# Fitting a minibinder to a PadR family regulator

A protein surface that mixes aromatic rings with charges sets a binder two tasks at once: covering the nonpolar parts to exclude water, and finding partners for any polar groups it buries along the way. The target here, a PadR family transcriptional regulator from Oscillospiraceae, presented such a surface, with tyrosine-rich helices beside strands bearing acidic and basic side chains. The binder was a helical miniprotein of 63 residues. None of the designs was made or assayed, so all structures and binding effects below are computed predictions.

Target sequence: MAIDTFKKGSIEMLTLLIMRETDIYGYQLVHLLKERSKGIITVQEGSLYPLLYRMVDAGYISGRDETVETKFGRRRTRVVYYMEPKGILRLEQLEKEYYEVQEGIENVFRYSQEHRSESSGWTGG

Starting binder: ESEAERIAENFNFSDRDEAYAFFTEIMPRLFSDSEDLSEEELEELDDEASAIFRRMLEFLRSQ

In silico complex, binder last:
């Protein structure tokens, strides 16, 4: 299993988690993922756009134009993403699946540790 | 002119699958050297990406 595949599946969930708290634009999402994961989740902004497209197409999120003023007084138009009600249900599904897989992985790790050091656990004792 | 500007000028999605293929292949290339960029340079790339994605949103709304 490629690490990139695992991270991509988690990025949708994390994006929805962040968007539940605040509407965002693309660069801000990259920053928040890095900041809130304490540097562990680092993604290139360009790699997020295929995901954002799929999420918009599925109706989990939407985008609106927003005019903002920079420090230097210039006006810019950016797409700001926000969560749709359908996205709330998607997040709940993703969270459930994530914790189920996490638990399964930990059970396998625990089994391996216990049985690597045991001579026999089934002798009737 | 940037690659993003050339792509935006020639943007012509005919369906959702073509739009997705475009974003899967092209958008990561727009940011291919972004780790070497200052915050101001990243903000400029974000503006270019936003312009491209905005046209994508218009396409989706028209479907």
């Amino acid at each position: 299993m490629a690490i990139d595949t695992f991270k991509k599946g988690s990025i949708e969930m994390l994006t929805l988690l962040i968007m539940r708290e605040t509407d965002i634009y693309g660069y801000q999402l990259v920053h928040l993922l890095k900041e809130r994961s304490k540097g562990i989740i680092t993604v290139q902004e360009g790699s997020l756009y295929p995901l954002l497209y799929r999420m918009v197409d599925a109706g989990y999120i939407s985008g609106r134009d927003e005019t903002v003023e920079t420090k230097f007084g210039r006006r810019r138009t950016r797409v700001v993403y926000y969560m749709e009600p359908k996205g709330i249900l998607r997040l709940e599904q993703l969270e459930k699946e994530y914790y189920e897989v996490q638990e399964g992985i930990e059970n396998v790790f625990r089994y391996s540790q216990e049985h690597r050091s045991e001579s026999s656990g089934w002798t009737g004792g | 002119e940037s690659e993003a500007e050339r792509i935006a000028e020639n943007f012509n999605f005919s369906d959702r699958d073509e739009a997705y293929a475009f974003f899967t292949e092209i958008m990561p290339r727009l940011f291919s050297d972004s780790e070497d960029l200052s915050e101001e340079e990243l903000e400029e790339l974000d503006d270019e990406a936003s312009a491209i994605f905005r046209r994508m949103l218009e396409f989706l709304r028209s479907q």

The binder met the target through its second and third helices. Each round introduced mutations into the working design, the best binder up to that point, and was judged against it.

## Round 1: D47R + F53R

D47R + F53R was predicted to destabilize the complex. Binder D47 had formed a salt bridge with target R76, while binder F53 lay among target Y49, L52, Y53, V56 and Y81. The variant could not be placed reliably, but either mutation could have hurt: one set like charges together, and the other brought a charge into a nonpolar patch.

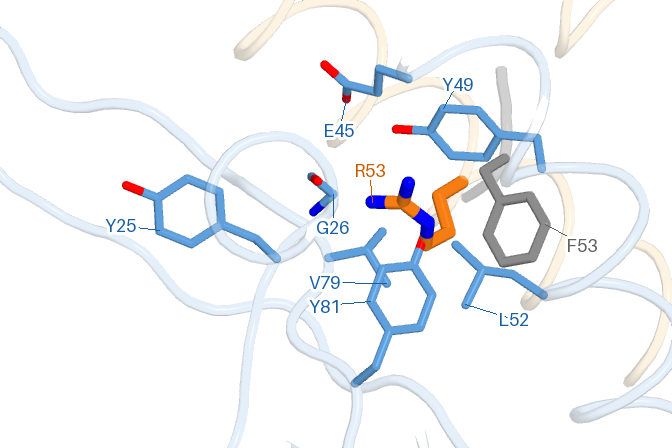
F53R, laid onto the earlier design's pose near target Y49, L52 and Y81, with the old side chain gray, the new one orange and target residues blue. These views use one predicted model apiece and draw its polar contacts as dashes; the text follows the consensus of the predictions, so the two can differ.

## Round 2: Y20G + E39D + E43Q

With Y20G + E39D + E43Q, predicted binding was about the same. Glycine gave up binder Y20's packing against target P50, Y53 and R54 and its hydrogen bond to that arginine. Glutamine lost the salt bridge to target R78, and binder position 39 still only grazed target Y27. New links, from binder E40 to target K71 and binder S50 to the target V79 backbone, may have compensated. The starting design stayed.

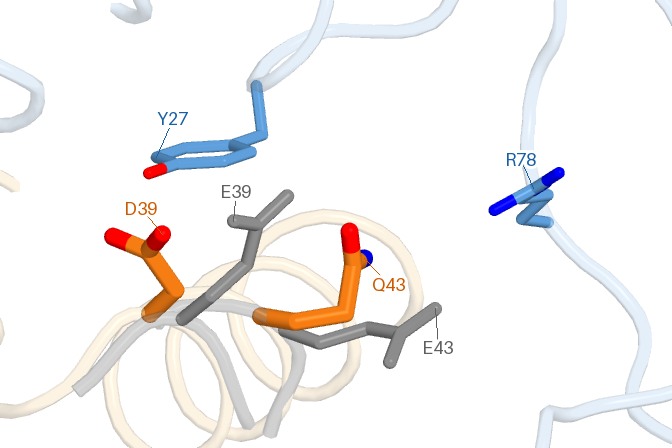
E43Q and E39D with target Y27 and R78.

## Round 3: D46L

D46L gave a poorer predicted binder. The aspartate had rested against target Y27 and hydrogen-bonded to its backbone, although it sat close to the like charge of target E45. Leucine removed that charge but could not make the hydrogen bond. No dependable pose emerged; the likely lesson was that a polar partner mattered more here than relief from repulsion.

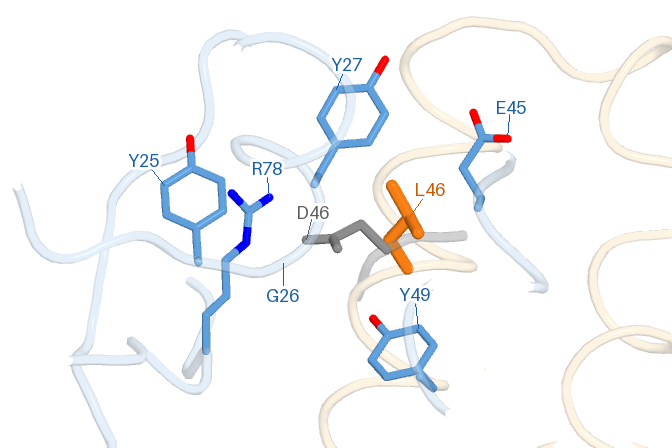
D46L near target Y27, E45, Y49 and R78.

## Round 4: F53Y + L60K

The pair F53Y + L60K was expected to make a weaker binder. Both original side chains had covered target Y53 and V56, and the variant's placement was uncertain. An added hydroxyl and a charged amine are each costly to strip of water, so either might have suited this patch poorly.

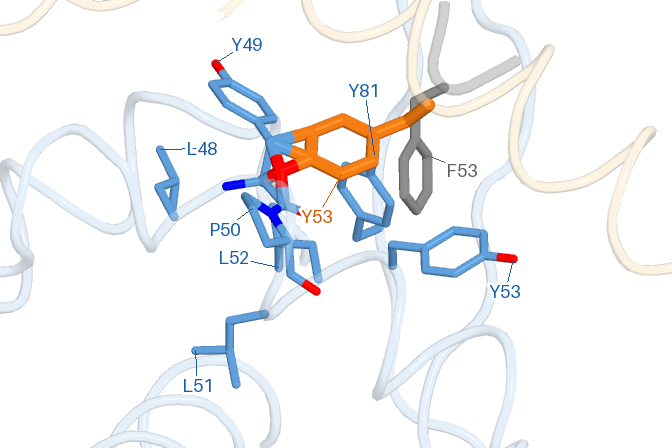
F53Y among target Y49, L52, Y53 and Y81.

## Round 5: R16K + L57V

R16K + L57V left predicted binding essentially unchanged and was not kept. Binder R16 had paired with target D57, and binder L57 had touched target V56. The mutations preserved charge and nonpolar character, respectively, but without a trustworthy pose it was unclear whether those contacts survived.

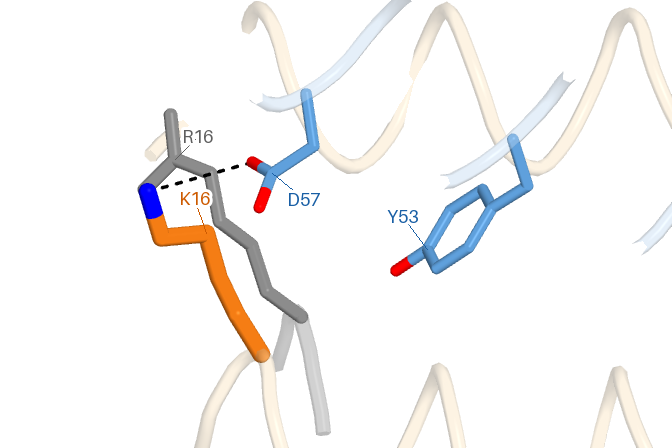
R16K beside target Y53 and D57.

## Round 6: A19G

A19G made no real difference to predicted binding. Losing the methyl group loosened contact with target Y53, while binder E35 gained a hydrogen bond to target Q44. The methyl appeared dispensable, but alanine was retained.

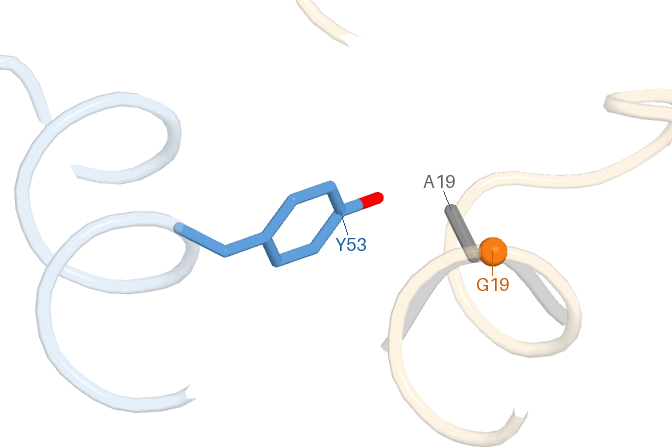
A19G next to target Y53.

## Round 7: E39P

Predicted binding held steady with E39P. The glutamate had brushed target Y27, and proline brushed target F72 instead. Proline often disrupts helices, but this position lay near the start of binder helix 3, where it is more easily accommodated. The working design did not change.

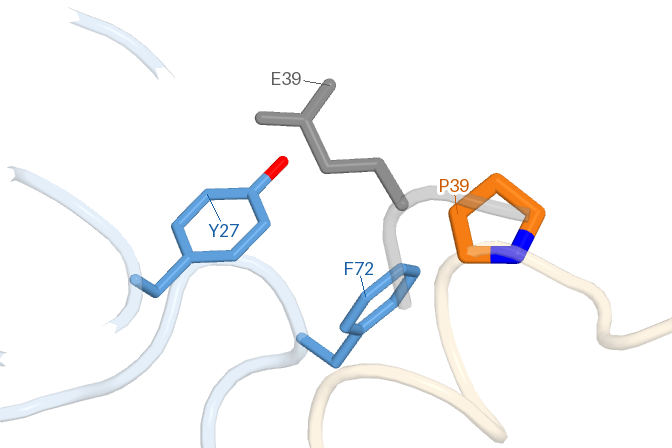
E39P with target Y27 and F72.

## Round 8: F31H

F31H was predicted to diminish binding. The phenyl ring had lain across target E45, G46 and Y49; glycine, lacking a side chain, lets a flat ring approach the backbone closely. The smaller, more polar histidine probably covered that surface less well, though its position could not be established.

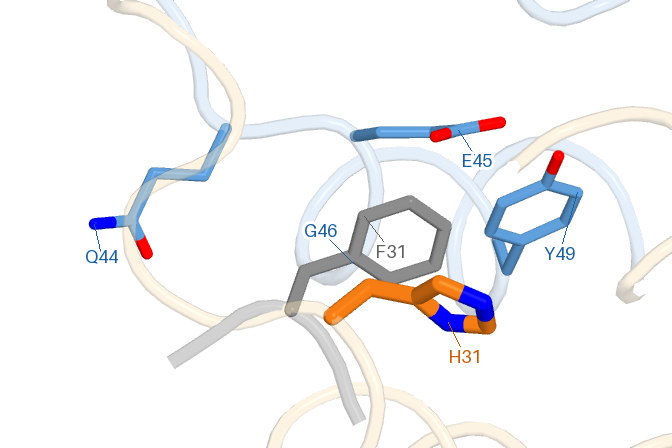
F31H near target Q44, E45, G46 and Y49.

## Round 9: R16K + F59W

R16K + F59W was predicted to stabilize the complex and became the working design. Lysine kept the salt bridge to target D57 and the backbone hydrogen bond with target Y53, and also nestled against that aspartate. Tryptophan just reached target Y53, whereas binder F59 had made no consistent target contact. Binder Y20 lost its hydrogen bond to target R54. These modest shifts did not clearly explain the gain, and neither mutation was tried alone.

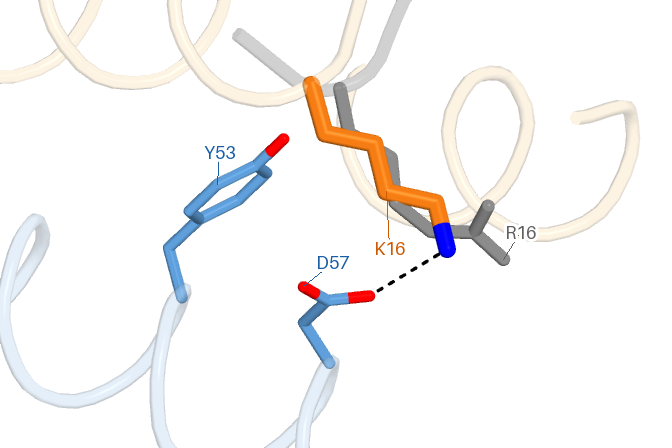
R16K with target Y53 and D57.

## Round 10: Y20H + D46L

Predicted binding was much weaker with Y20H + D46L. Binder Y20 had covered target P50, Y53 and R54, and binder D46 had by now hydrogen-bonded to target Y49 as well as the Y27 backbone. The variant had no reliable pose. Leucine had already been unfavorable alone, making it the likelier culprit, though histidine may have contributed.

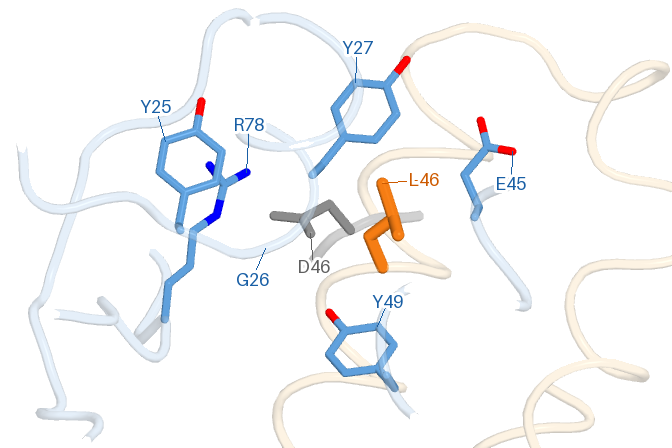
D46L in the vicinity of target Y27, E45 and Y49.

## Round 11: A19S + L42I + L60F

A19S + L42I + L60F produced a poorer predicted binder. Serine sat closer against target Y53, isoleucine traded a glancing contact with target Y27 for one with E45, and phenylalanine added target V56 to its neighbors. Binder T24 lost contact with target P50, but other contacts formed. The interface offered no clear explanation: touching more residues did not guarantee a better fit.

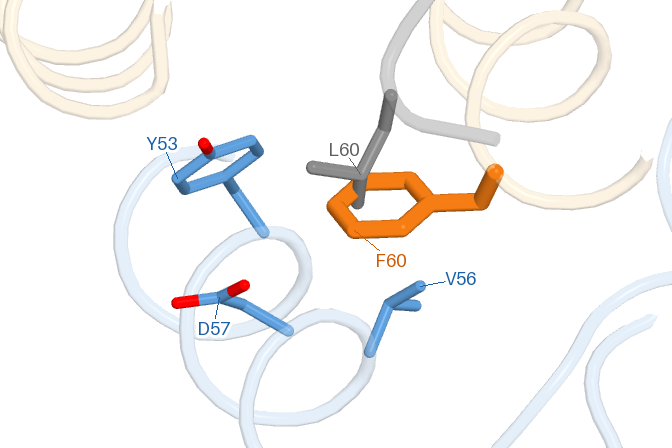
L60F against target Y53, V56 and D57.

## Round 12: K16R + Y20H + D46I

K16R + Y20H + D46I was expected to be a weaker binder. Arginine kept the salt bridge to target D57 but lost the backbone hydrogen bond, and histidine only skimmed target Y53. Isoleucine fitted against target Y27 and R78 without the aspartate's hydrogen bonds, while binder F31 lost its hold on target Q44. Lost polar contacts plausibly outweighed the new packing, although no mutation could be singled out.

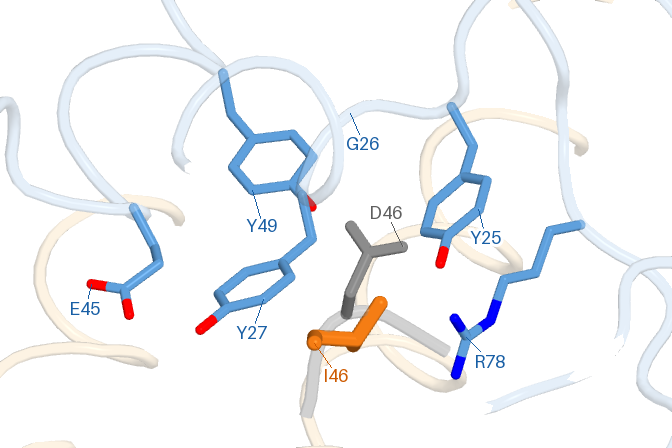
D46I beside target Y27, E45, Y49 and R78.

## Round 13: E40W + S50W

E40W + S50W was predicted to destabilize the complex severely. Binder E40 had lacked a persistent target contact, whereas binder S50 sat just within reach of target Y49, R78 and V79. A small residue with light contacts may occupy a tight space, so crowding by tryptophan at position 50 was a reasonable guess. The uncertain pose left it unconfirmed.

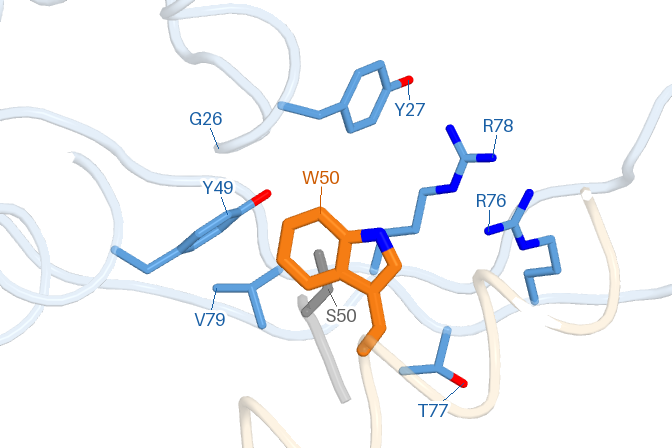
S50W near target Y49, R78 and V79.

## Round 14: L42Y

L42Y was predicted to boost binding and was carried forward. Leucine had only grazed target Y27. Tyrosine settled against that ring and hydrogen-bonded to target E45, while binder E44 gained a salt bridge to target R76. As the sole mutation it earned the credit, probably because its ring and hydroxyl suited neighboring aromatic and acidic groups.

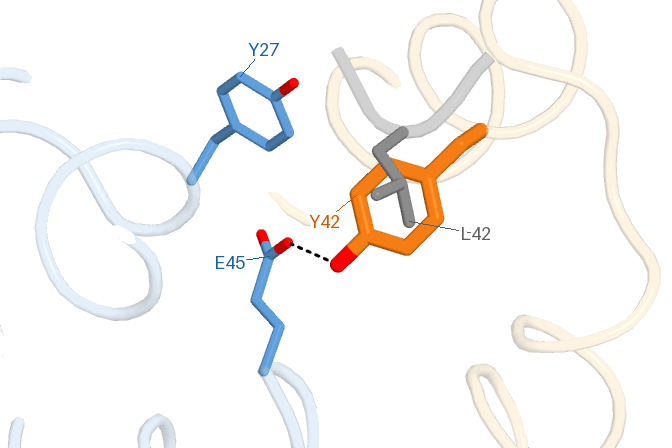
L42Y with target Y27 and E45.

## Round 15: Y20F + M27G + R54Y

Y20F + M27G + R54Y yielded a far poorer predicted binder, with no well-defined pose. Phenylalanine preserved the ring at binder position 20. Glycine, however, removed a side chain that had covered target G46 and Y49, and tyrosine replaced a positive charge beside target D65. Those two mutations seemed the more likely causes.

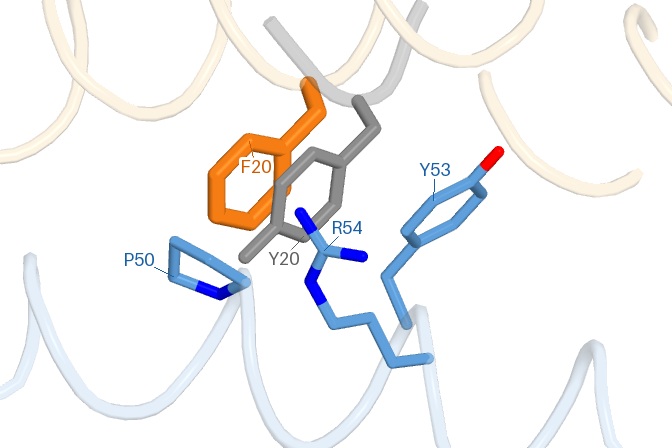
Y20F near target P50, Y53 and R54.

## Round 16: F53M + L57F

F53M + L57F was predicted to diminish binding sharply. Methionine still touched target Y49, L52 and Y53 but no longer Y81, which the new phenylalanine reached alongside target V56. Binder K16 and F31 also lost backbone hydrogen bonds. Both replacements were nonpolar, suggesting that shape mattered here and that shifting the ring one helical turn unsettled the wider interface.

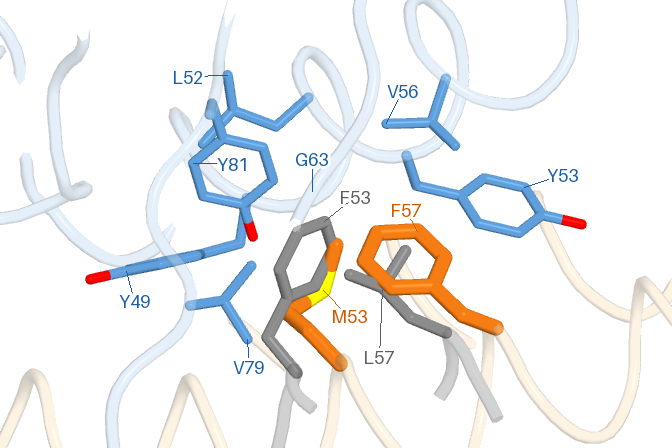
F53M and L57F among target Y49, L52, Y53, V56 and Y81.

## Round 17: D17Y + M27V + D46F

With D17Y + M27V + D46F, predicted binding was far weaker. Binder D17 and D46 had formed salt bridges with target R54 and R78, respectively, which neutral rings could not replace. Valine also had less reach than methionine toward target Y49. Any of these could have mattered, and the complex could not be modelled with confidence.

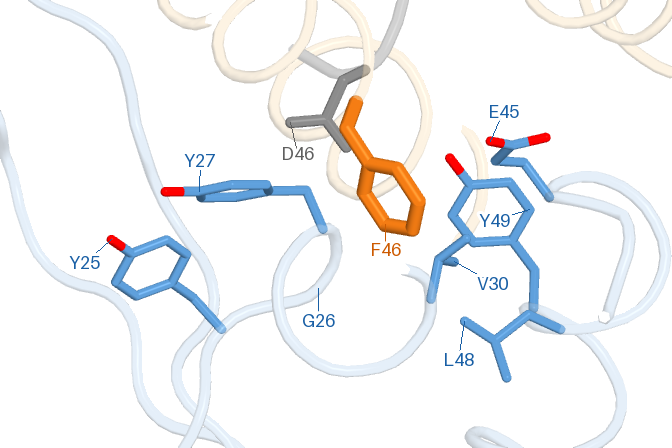
D46F near target Y27, E45 and Y49.

## Round 18: A19S + Y20H + E43D

A19S + Y20H + E43D gave a better predicted binder and was adopted. Serine stayed against target Y53; histidine left target P50 but hydrogen-bonded to target R54. Glutamate had paired only with target R78, whereas aspartate bridged target R76 and R78, touched T70 and made a backbone hydrogen bond with R78. That network was an appealing explanation, but E43D was never isolated. A19S and Y20H had each appeared in unfavorable combinations, showing how little a grouped result says about each member.

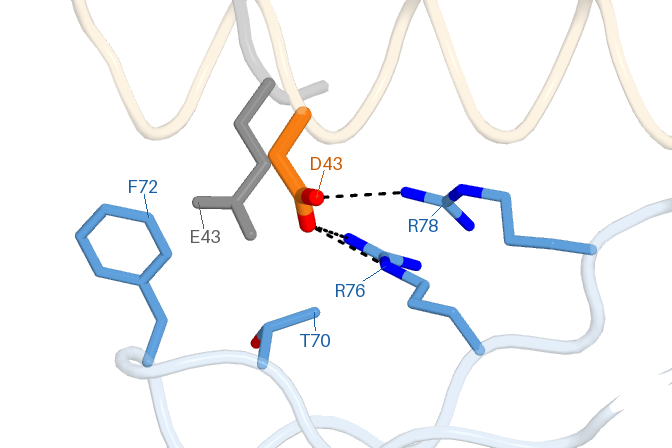
E43D with target T70, R76 and R78.

## The final design

The best design overall carried R16K + A19S + Y20H + L42Y + E43D + F59W. It was expected to be a much stronger binder than the start, with a confidently modelled interface.

Final binder: ESEAERIAENFNFSDKDESHAFFTEIMPRLFSDSEDLSEEEYDELDDEASAIFRRMLEWLRSQ

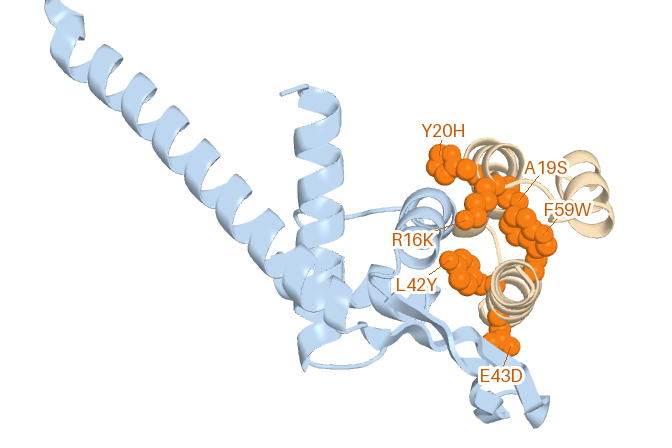
The whole final complex, with the target pale blue, the binder pale orange and side chains that differ from the start as orange spheres.

## What this target wants from a binder

The predictions favored a well-fitted nonpolar center. Binder F23, M27, F53, M56 and L57 covered the patch around target Y49, Y53 and V56, with binder F31 over target G46. Phenylalanine was preferred at 31 and apparently at 53, although 53 was never changed alone.

Around that center, they favored matched polar groups: tyrosine at binder 42 for target Y27 and E45, aspartates at binder 43, 46 and 47 facing target R76 and R78, and a basic residue at binder 16 for target D57. Binder positions 19, 20 and 39 were more permissive.

The clearest thing to avoid was a hydrophobic residue at binder 46, since every variant carrying one had weaker predicted binding. Grouped mutations also argued, less directly, against charge at binder 53, bulk at 50 and a shorter side chain at 27.